A nanobody against mitochondrial Diablo homolog

The starting design is a nanobody that lies across the helices of Diablo homolog, a mitochondrial protein from jawed vertebrates, and reaches its C-terminal tail. Every structure and binding effect described here is computed, not measured.

Target: MASLPRRLLWSVSYIVRESFPIVSKRNCVSLLQGSWRKVLSVGVGTSLCAIPVGQRSEPTLSSESLIKRAASLVADSSSTFLSQTTYALVESLTEYTTAVYTLISLQQKYSSLLDKINSNEESAIWQVIIGARVQINQLKEQYMKYESSWQRAVSLSEMAAEAAYQSGADQASMTVRNHIQIVQTQVQGARDQAHMAEVQLAASQTEEIKRTITEDKGNPPSGGSPRNSLSEEEDIPEAYLRED

Starting design: EVQLLESGGGLVQPGGSLRLSCAASGFTFRRHIMSWVRQAPGKGPEWVSGIMGKGGSPYYADSVQGRFTISRDNSKNTLYLQMNSLRAEDTAVYYCARVYLGILLNGGIGFTVLSRGQGTLVTVSS

The predicted pose of the binder on its target:
């Protein structure tokens, strides 16, 4: 654990100066210009980087056509990335949701067994409950990582759909936009299930506390004066976070 | 009616020992996690130790680990805190508490105090 800002003193001043905006050199001569310059060279009547224009009469090699095809390929690739990140996110949210419901069940099982177990068994069950809690933390970190990747995939897909639309690849654009809507619905469904599990965990704990308080009020005093009416209010601090 | 009655506090010299007791009534003692919480003069409350219903997995704050021992006798409905090697900083009012061990939505584990007693004063001074 860093106890001082020493990690911040690891300044970027020693980081390699890179990432200059370097202009990519493309020395291939654009052959889509209609003015073919006469190329005079010894023994050669062709340009260095060109397919002879005299063989082209189809518009499939125009700049607009090539850009349209490229935009369609980007849209298709972005859709694949979106599918994979969506699957990973939904699966990780489902694992998290299942782990939360498992913890609820473990706590309820412990309560039902309390009168039937000894000290060693009690300690063993609590280690299982603590372990399940640790697993929930790990699964939460996992789905948050996939949430970040998924958000990037959605952004890329939105940009790819727009580029495809502006390039005239209308079908590719519409397909991607429909895909985005579908995956957003799927992810929101998984998020809602995870949220419901969290709400049920909190409600289960709240209900157990309420049940305990109701049982307290129903218990008769052991024959002495009760003193609980002045001690209902808690002066002891809020719940402490236990570091496990 | 829940009652928690602490006893055993007093004045002791540094390095000395005290044993705190808490008599519990009005609830099924063996089913509940019990804890000791202390509050030094002018300071906020501090969690000291806890113990599960059957005596499993006792827990201690770092400041008391190795010096204090929590225990319970479920046949007598009594919680104990054996305090050894006492130091001046252990001076506080010690409260017996019944707690619920909750799991917070942020993934942490937290204690909720359900009931507490009036406390017993421990003073460690030469």
């Amino acid at each position: 654990m860093a106890s001082l800002p020493r990690r911040l003193l690891w300044s970027v001043s020693y980081i390699v100066r890179e990432s200059f905006p370097i202009v990519s050199k493309r020395n291939c001569v654009s052959l889509l210009q209609g003015s073919w310059r006469k190329v005079l060279s010894v023994g050669v009547g062709t340009s260095l980087c060109a397919i002879p224009v005299g063989q082209r009469s189809e518009p499939t090699l125009s700049s607009e056509s090539l850009i349209k095809r490229a935009a369609s390929l980007v849209a298709d690739s972005s859709s694949t990335f979106l599918s994979q990140t969506t699957y990973a996110l939904v699966e990780s949210l489902t694992e998290y949701t299942t782990a939360v419901y498992t913890l609820i069940s473990l706590q309820q099982k412990y309560s039902s067994l309390l009168d039937k177990i000894n000290s060693n068994e009690e300690s063993a069950i609590w280690q299982v409950i603590i372990g399940a809690r640790v697993q929930i933390n790990q699964l939460k970190e996992q789905y948050m990582k996939y949430e970040s990747s998924w958000q990037r995939a959605v952004s890329l897909s939105e940009m790819a759909a727009e580029a495809a639309y502006q390039s005239g690849a209308d079908q590719a654009s519409m397909t991607v936009r429909n895909h985005i809507q579908i995956v957003q619905t799927q992810v929101q469904g998984a998020r809602d299930q995870a949220h419901m599990a969290e709400v049920q965990l909190a409600a289960s704990q709240t209900e157990e506390i309420k049940r305990t308080i109701t049982e307290d009020k129903g218990n008769p005093p052991s024959g002495g004066s009760p003193r609980n009416s002045l001690s209902e209010e808690e002066d002891i601090p809020e719940a402490y976070l236990r570091e496990d | 009616e829940v009652q928690l009655l602490e006893s055993g506090g007093g004045l002791v010299q540094p390095g000395g020992s005290l044993r705190l007791s808490c008599a519990a009534s009005g609830f099924t003692f063996r089913r509940h996690i019990m804890s000791w919480v202390r509050q030094a003069p002018g300071k906020g409350p501090e969690w000291v130790s806890g113990i599960m219903g059957k005596g499993g997995s006792p827990y201690y704050a770092d400041s008391v680990q190795g010096r204090f021992t929590i225990s319970r006798d479920n046949s007598k409905n009594t919680l104990y805190l054996q305090m050894n090697s006492l130091r001046a900083e252990d001076t506080a009012v010690y409260y017996c508490a019944r707690v619920y061990l909750g799991i917070l939505l942020n993934g942490g584990i937290g204690f909720t105090v359900l009931s507490r007693g009036q406390g017993t004063l421990v003073t460690v001074s030469s």

Numbering is sequential along each chain, and residues are the binder's unless marked as the target's. CDR1 pairs two arginines with target D115, while CDR2 hydrogen-bonds to target E122 and S123. CDR3 spans target W126, R133 and the helix carrying Q205 and D216.

Round 1. R31F replaces an arginine that rests on target L114 and pairs with target D115; G102A changes a glycine grazing target Q205. Computed binding goes down sharply. The variant cannot be placed reliably, so the lost salt bridge is only a plausible cause.

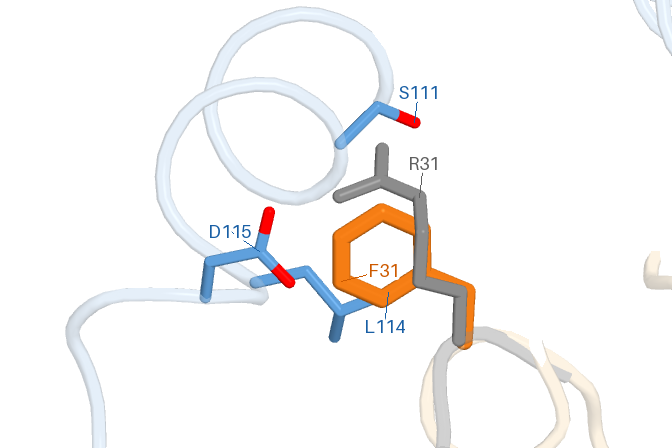
R31F overlaid on the earlier pose, with the old side chain gray, the new one orange, and target S111, L114 and D115 blue. The close-ups each come from a single predicted structure, whose polar contacts are dashed; a bond that most other predictions lack is treated as absent in the text.

Round 2. Y100Q removes a ring lying against target Q205, E208 and I209, and N106Q lengthens a residue brushing target K140. Computed binding holds about level, and neither substitution is kept. Q100 retains target E208 and I209, and in the shifted pose new contacts from L101 and G102 to target R133 may offset the losses.

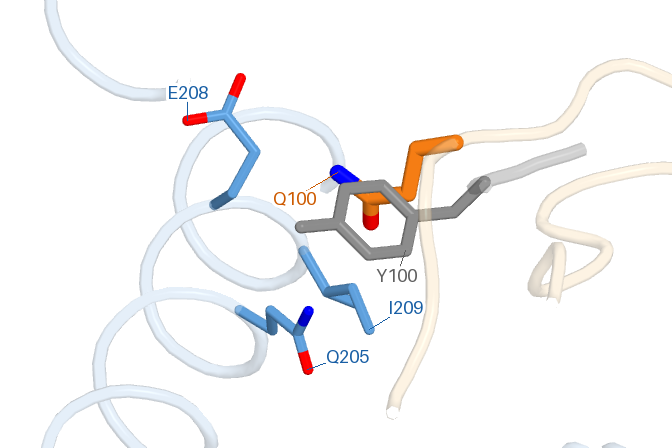
Y100Q beside target Q205, E208 and I209.

Round 3. Y59W enlarges a ring that meets target R242, while L114K puts a charge where the binder's leucine touches target I209. The pair is predicted to weaken binding greatly. No dependable pose emerges; either the added bulk or a lysine against a hydrophobic neighbour could be responsible.

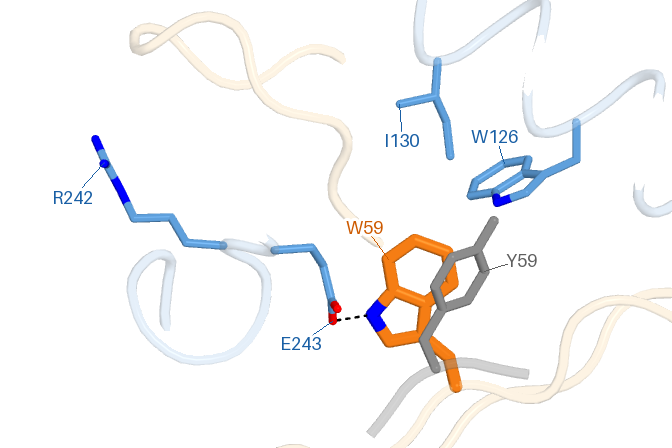
Y59W with target W126, I130 and R242.

Round 4. K54S shortens a lysine that contacts target S119 and E122 and hydrogen-bonds to the backbone of target L114. I109P replaces a residue touching target R133 and R242. Computed binding goes down. The pose shifts, serine loses the bond to target L114, and proline, which has no backbone NH, loses a backbone bond to target R242. Either loss could matter.

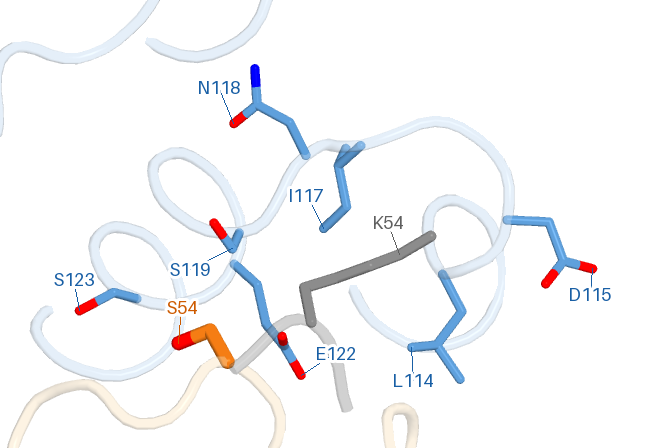
K54S near target L114, S119, E122 and S123.

Round 5. K54S again removes the lysine reaching target L114, now alongside V99S, whose valine has no lasting target contact. Computed binding drops steeply. The placement is too uncertain to interpret, though V99 may support the shape of CDR3 from within.

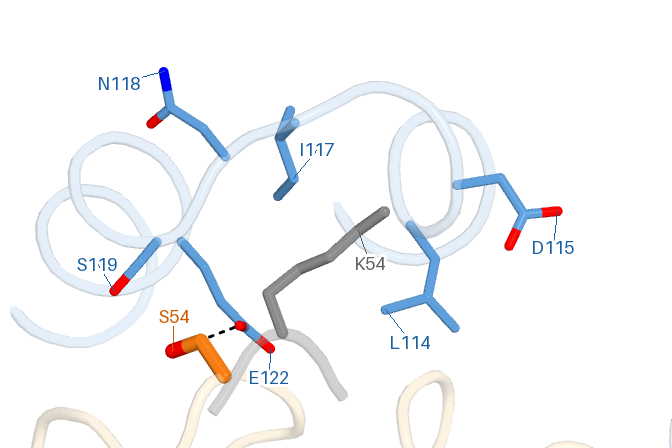
K54S with target L114, S119 and E122.

Round 6. G53P replaces a glycine whose backbone bonds to target E122, and N106D puts an acid at the position brushing target K140. Computed binding goes up, and both substitutions enter the running best. P53 trades that bond for contact with target L114, which K54 now also leans on, while D106 has no steady partner. Proline may add hydrophobic contact and stiffen CDR2, but its share is not isolated.

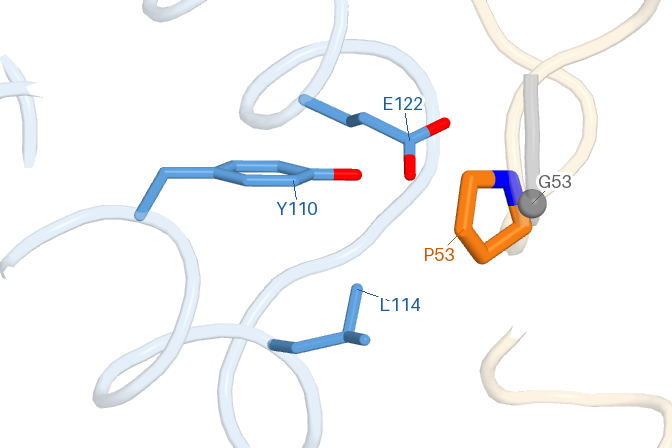
G53P among target Y110, L114 and E122.

Round 7. L101P alters a leucine resting on target W126, and V113I enlarges a valine skimming target P237. Together they are predicted to weaken binding. P101 keeps its contact and adds a backbone bond to target R133, while I113 stays peripheral. However, the pose moves and I103 loses its packing with target L103 and R133, suggesting that proline reshapes the loop unfavorably.

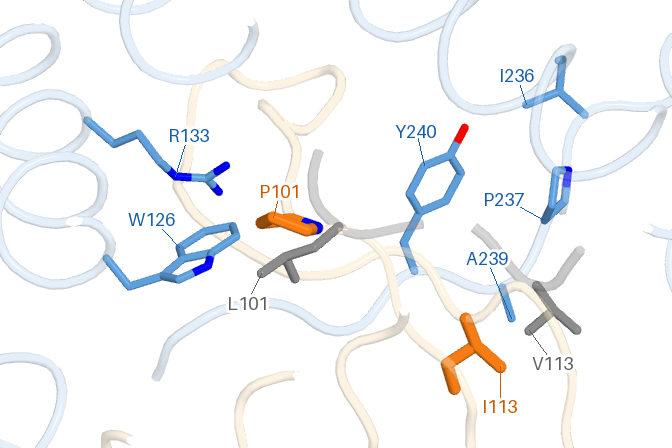
V113I and L101P with target W126, R133 and P237.

Round 8. L101I changes the same leucine on target W126, and F111M replaces a ring lightly touching target A239 and Y240. Computed binding is about unchanged, so the running best stands. I101 still meets the tryptophan, and M111 makes a backbone bond with target A239. Both sites seem to tolerate these hydrophobic exchanges.

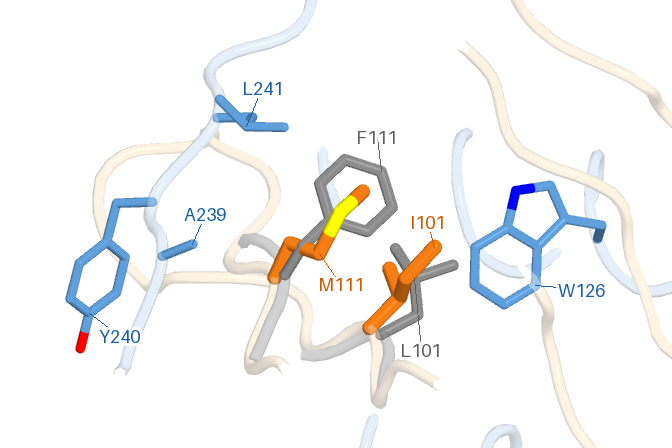
F111M and L101I with target W126, A239 and Y240.

Round 9. G102K and G107Y add side chains to glycines that graze target Q205 and bond through the backbone to target R133, respectively. The pair is predicted to strengthen binding and is carried forward. Neither new side chain touches much, but the pose shifts: D106 pairs with target K140, I103 meets target Q107, and the L105 backbone bonds to target R133. The benefit may therefore be indirect.

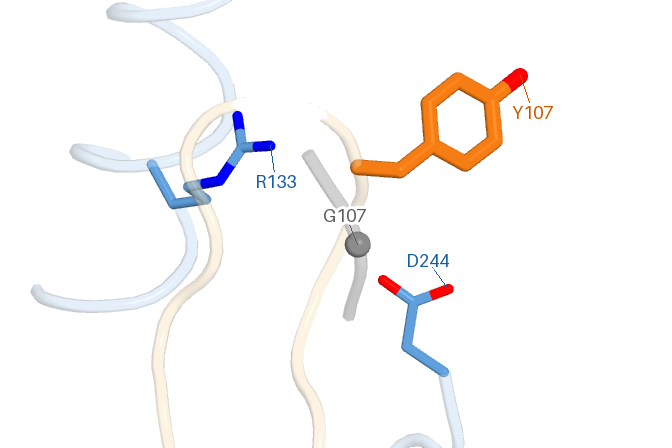
G107Y near target R133 and D244.

Round 10. G26Y and Y107K replace residues in slight contact with target D216 and R133, respectively. Computed binding hardly moves, and neither is retained. Y26 finds no regular partner, while K107 meets target D235, perhaps compensating for the loss of the bridge between D106 and target K140.

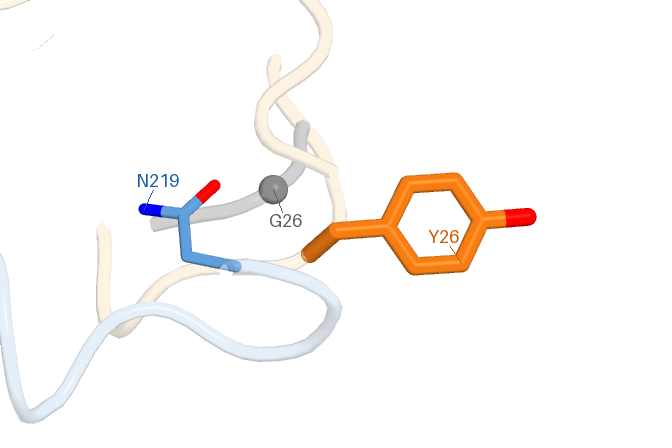
G26Y with target N219.

Round 11. K54R exchanges the lysine lying against target L114, S119 and E122. L105A trims a leucine that contacts target I136, E198 and L201. Computed binding goes up, giving a new running best. R54 hydrogen-bonds to the backbone of target I117, and A105 leaves the interface. Y107 now settles against target Y96, I136 and L201, hydrogen-bonding to the first. Trimming the leucine may free this site for tyrosine, although the arginine could also contribute.

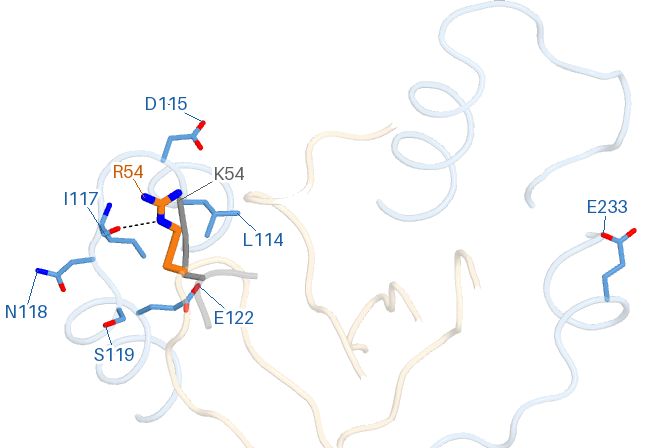
K54R beside target L114, I117 and E122.

Round 12. K102I replaces a lysine grazing target Q205, and Y107G removes the ring seated among target Y96, L103, I136, N137 and L201. Computed binding falls a long way. I102 remains marginal, G107 only brushes target N137, and I103 and I109 lose contacts as the pose shifts. Emptying the tyrosine's site is the likelier cause, with no leucine at 105 left to fill it.

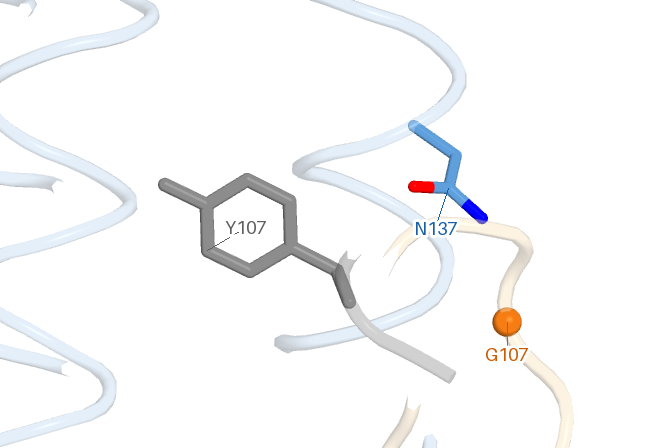
Y107G near target N137, with the old binder overlaid on the new pose.

Round 13. S57V replaces a serine that hydrogen-bonds to target S123 and touches target W126; Y100K replaces the ring on target Q205, E208 and I209. The prediction is weaker binding. V57 stays in contact but loses the hydrogen bonds, and K100 gives up target Q205 while pairing with target E208. The new salt bridge apparently does not cover these losses.

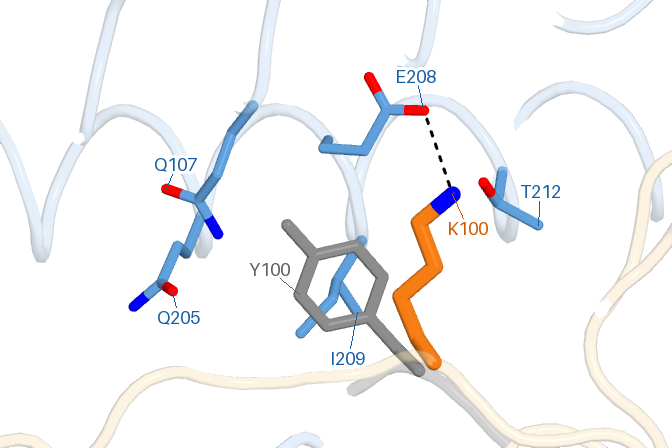
Y100K alongside target Q205, E208 and I209.

Round 14. R30I replaces an arginine paired with target D115, and D106L changes an aspartate skimming target N137. Computed binding goes down. I30 has no stable contact, L106 only grazes target R133 and K140, and Y107 parts from target Y96 in the shifted pose. Both the missing salt bridge and the disturbed tyrosine are possible reasons.

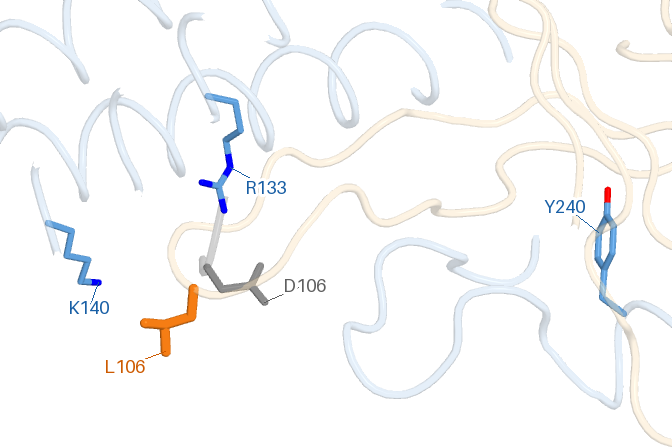
D106L with target R133, K140 and Y240.

Round 15. Y100K and Y107G replace two tyrosines, one along target Q205, E208 and I209, the other by target Y96 and I136. This is predicted to weaken binding severely. K100 again pairs with target E208, while G107 keeps little contact. The drop exceeds that of round 13, which shares Y100K, pointing again to the ring at 107.

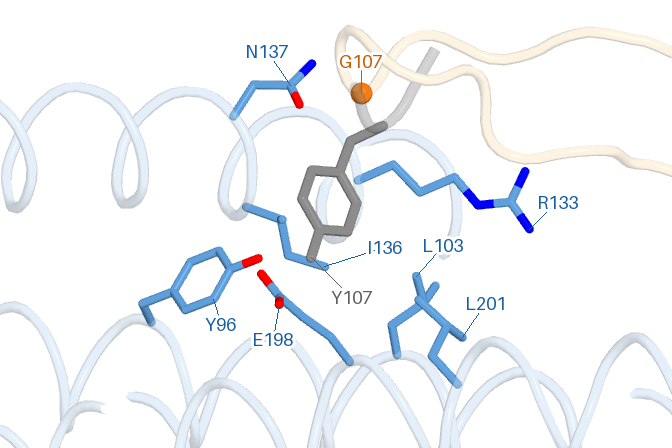
Y107G amid target Y96, L103, I136 and L201.

Round 16. I109F enlarges a residue against target W126, R133 and L241, and V113L changes a valine now brushing target E234. Computed binding stays much the same, and neither is adopted. F109 keeps those neighbours and adds target I130, while L113 just reaches target S231. There seems to be room for a ring at 109 but little reward.

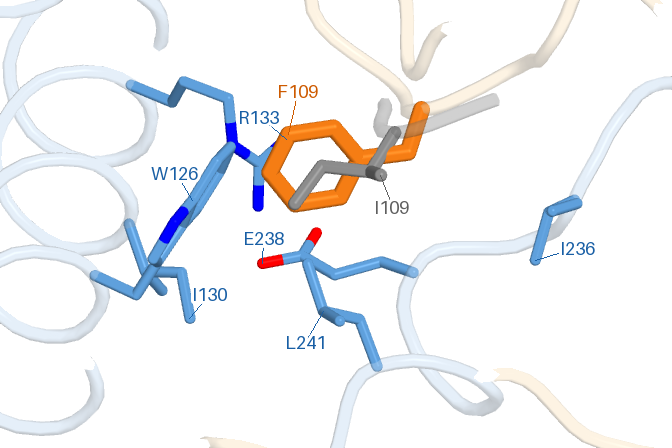
I109F among target W126, I130, R133 and L241.

Round 17. G26Y replaces the glycine grazing target D216, and Y100Q the tyrosine on target Q205, E208 and I209. Computed binding goes down. Y26 again lacks a steady partner, and Q100 holds only target I209. Each substitution appeared earlier in a neutral pair, so context probably matters: in round 2, glutamine also kept target E208 and the loop gained other contacts.

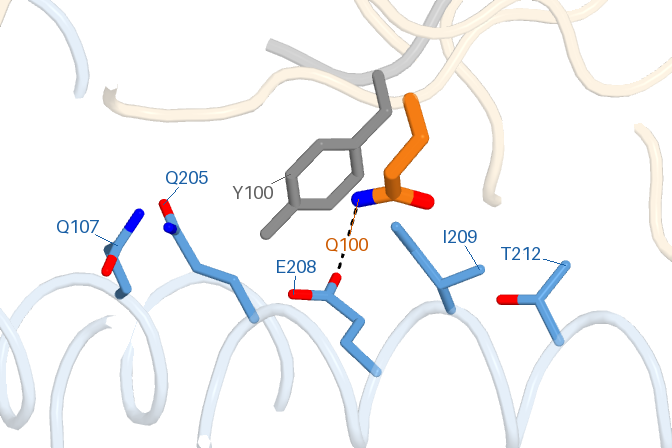
Y100Q with target Q205, E208, I209 and T212.

The best design overall comes from round 11 and carries G53P, K54R, G102K, L105A, N106D and G107Y. Its computed binding is far stronger than the start's, and its interface is predicted with confidence.

Final design: EVQLLESGGGLVQPGGSLRLSCAASGFTFRRHIMSWVRQAPGKGPEWVSGIMPRGGSPYYADSVQGRFTISRDNSKNTLYLQMNSLRAEDTAVYYCARVYLKILADYGIGFTVLSRGQGTLVTVSS

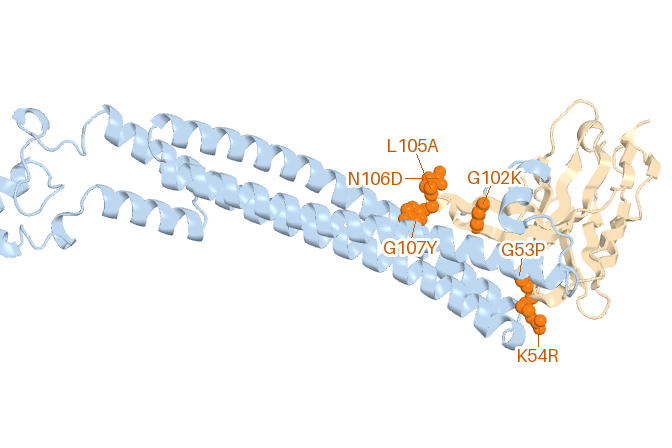
The final complex, with the target pale blue, the binder pale orange, and side chains that differ from the start as orange spheres.

Because substitutions came in pairs, preferences at single positions are inferences. In CDR3, the predictions favor tyrosine at 107, with a small residue at 105, to fill the largely hydrophobic site by target Y96, I136 and L201. They also favor tyrosine at 100 along target Q205 to I209, and hydrophobic side chains at 101, 103 and 109 around target L103, W126 and R133.

In CDR2, they favor proline at 53 and a long basic side chain at 54 near target L114 and E122, with serine at 57 bonding to target S123. Arginines at 30 and 31 suit the acidic target D115, and the untested R98 pairs with target D216.

The predictions argue against emptying the site held by Y107, shortening residue 54, putting proline at 101 or 109, or trading the polar contacts at 30, 31 and 57 for hydrophobic ones. Substitutions facing the target's tail at 59, 111 and 113 show no computed gain.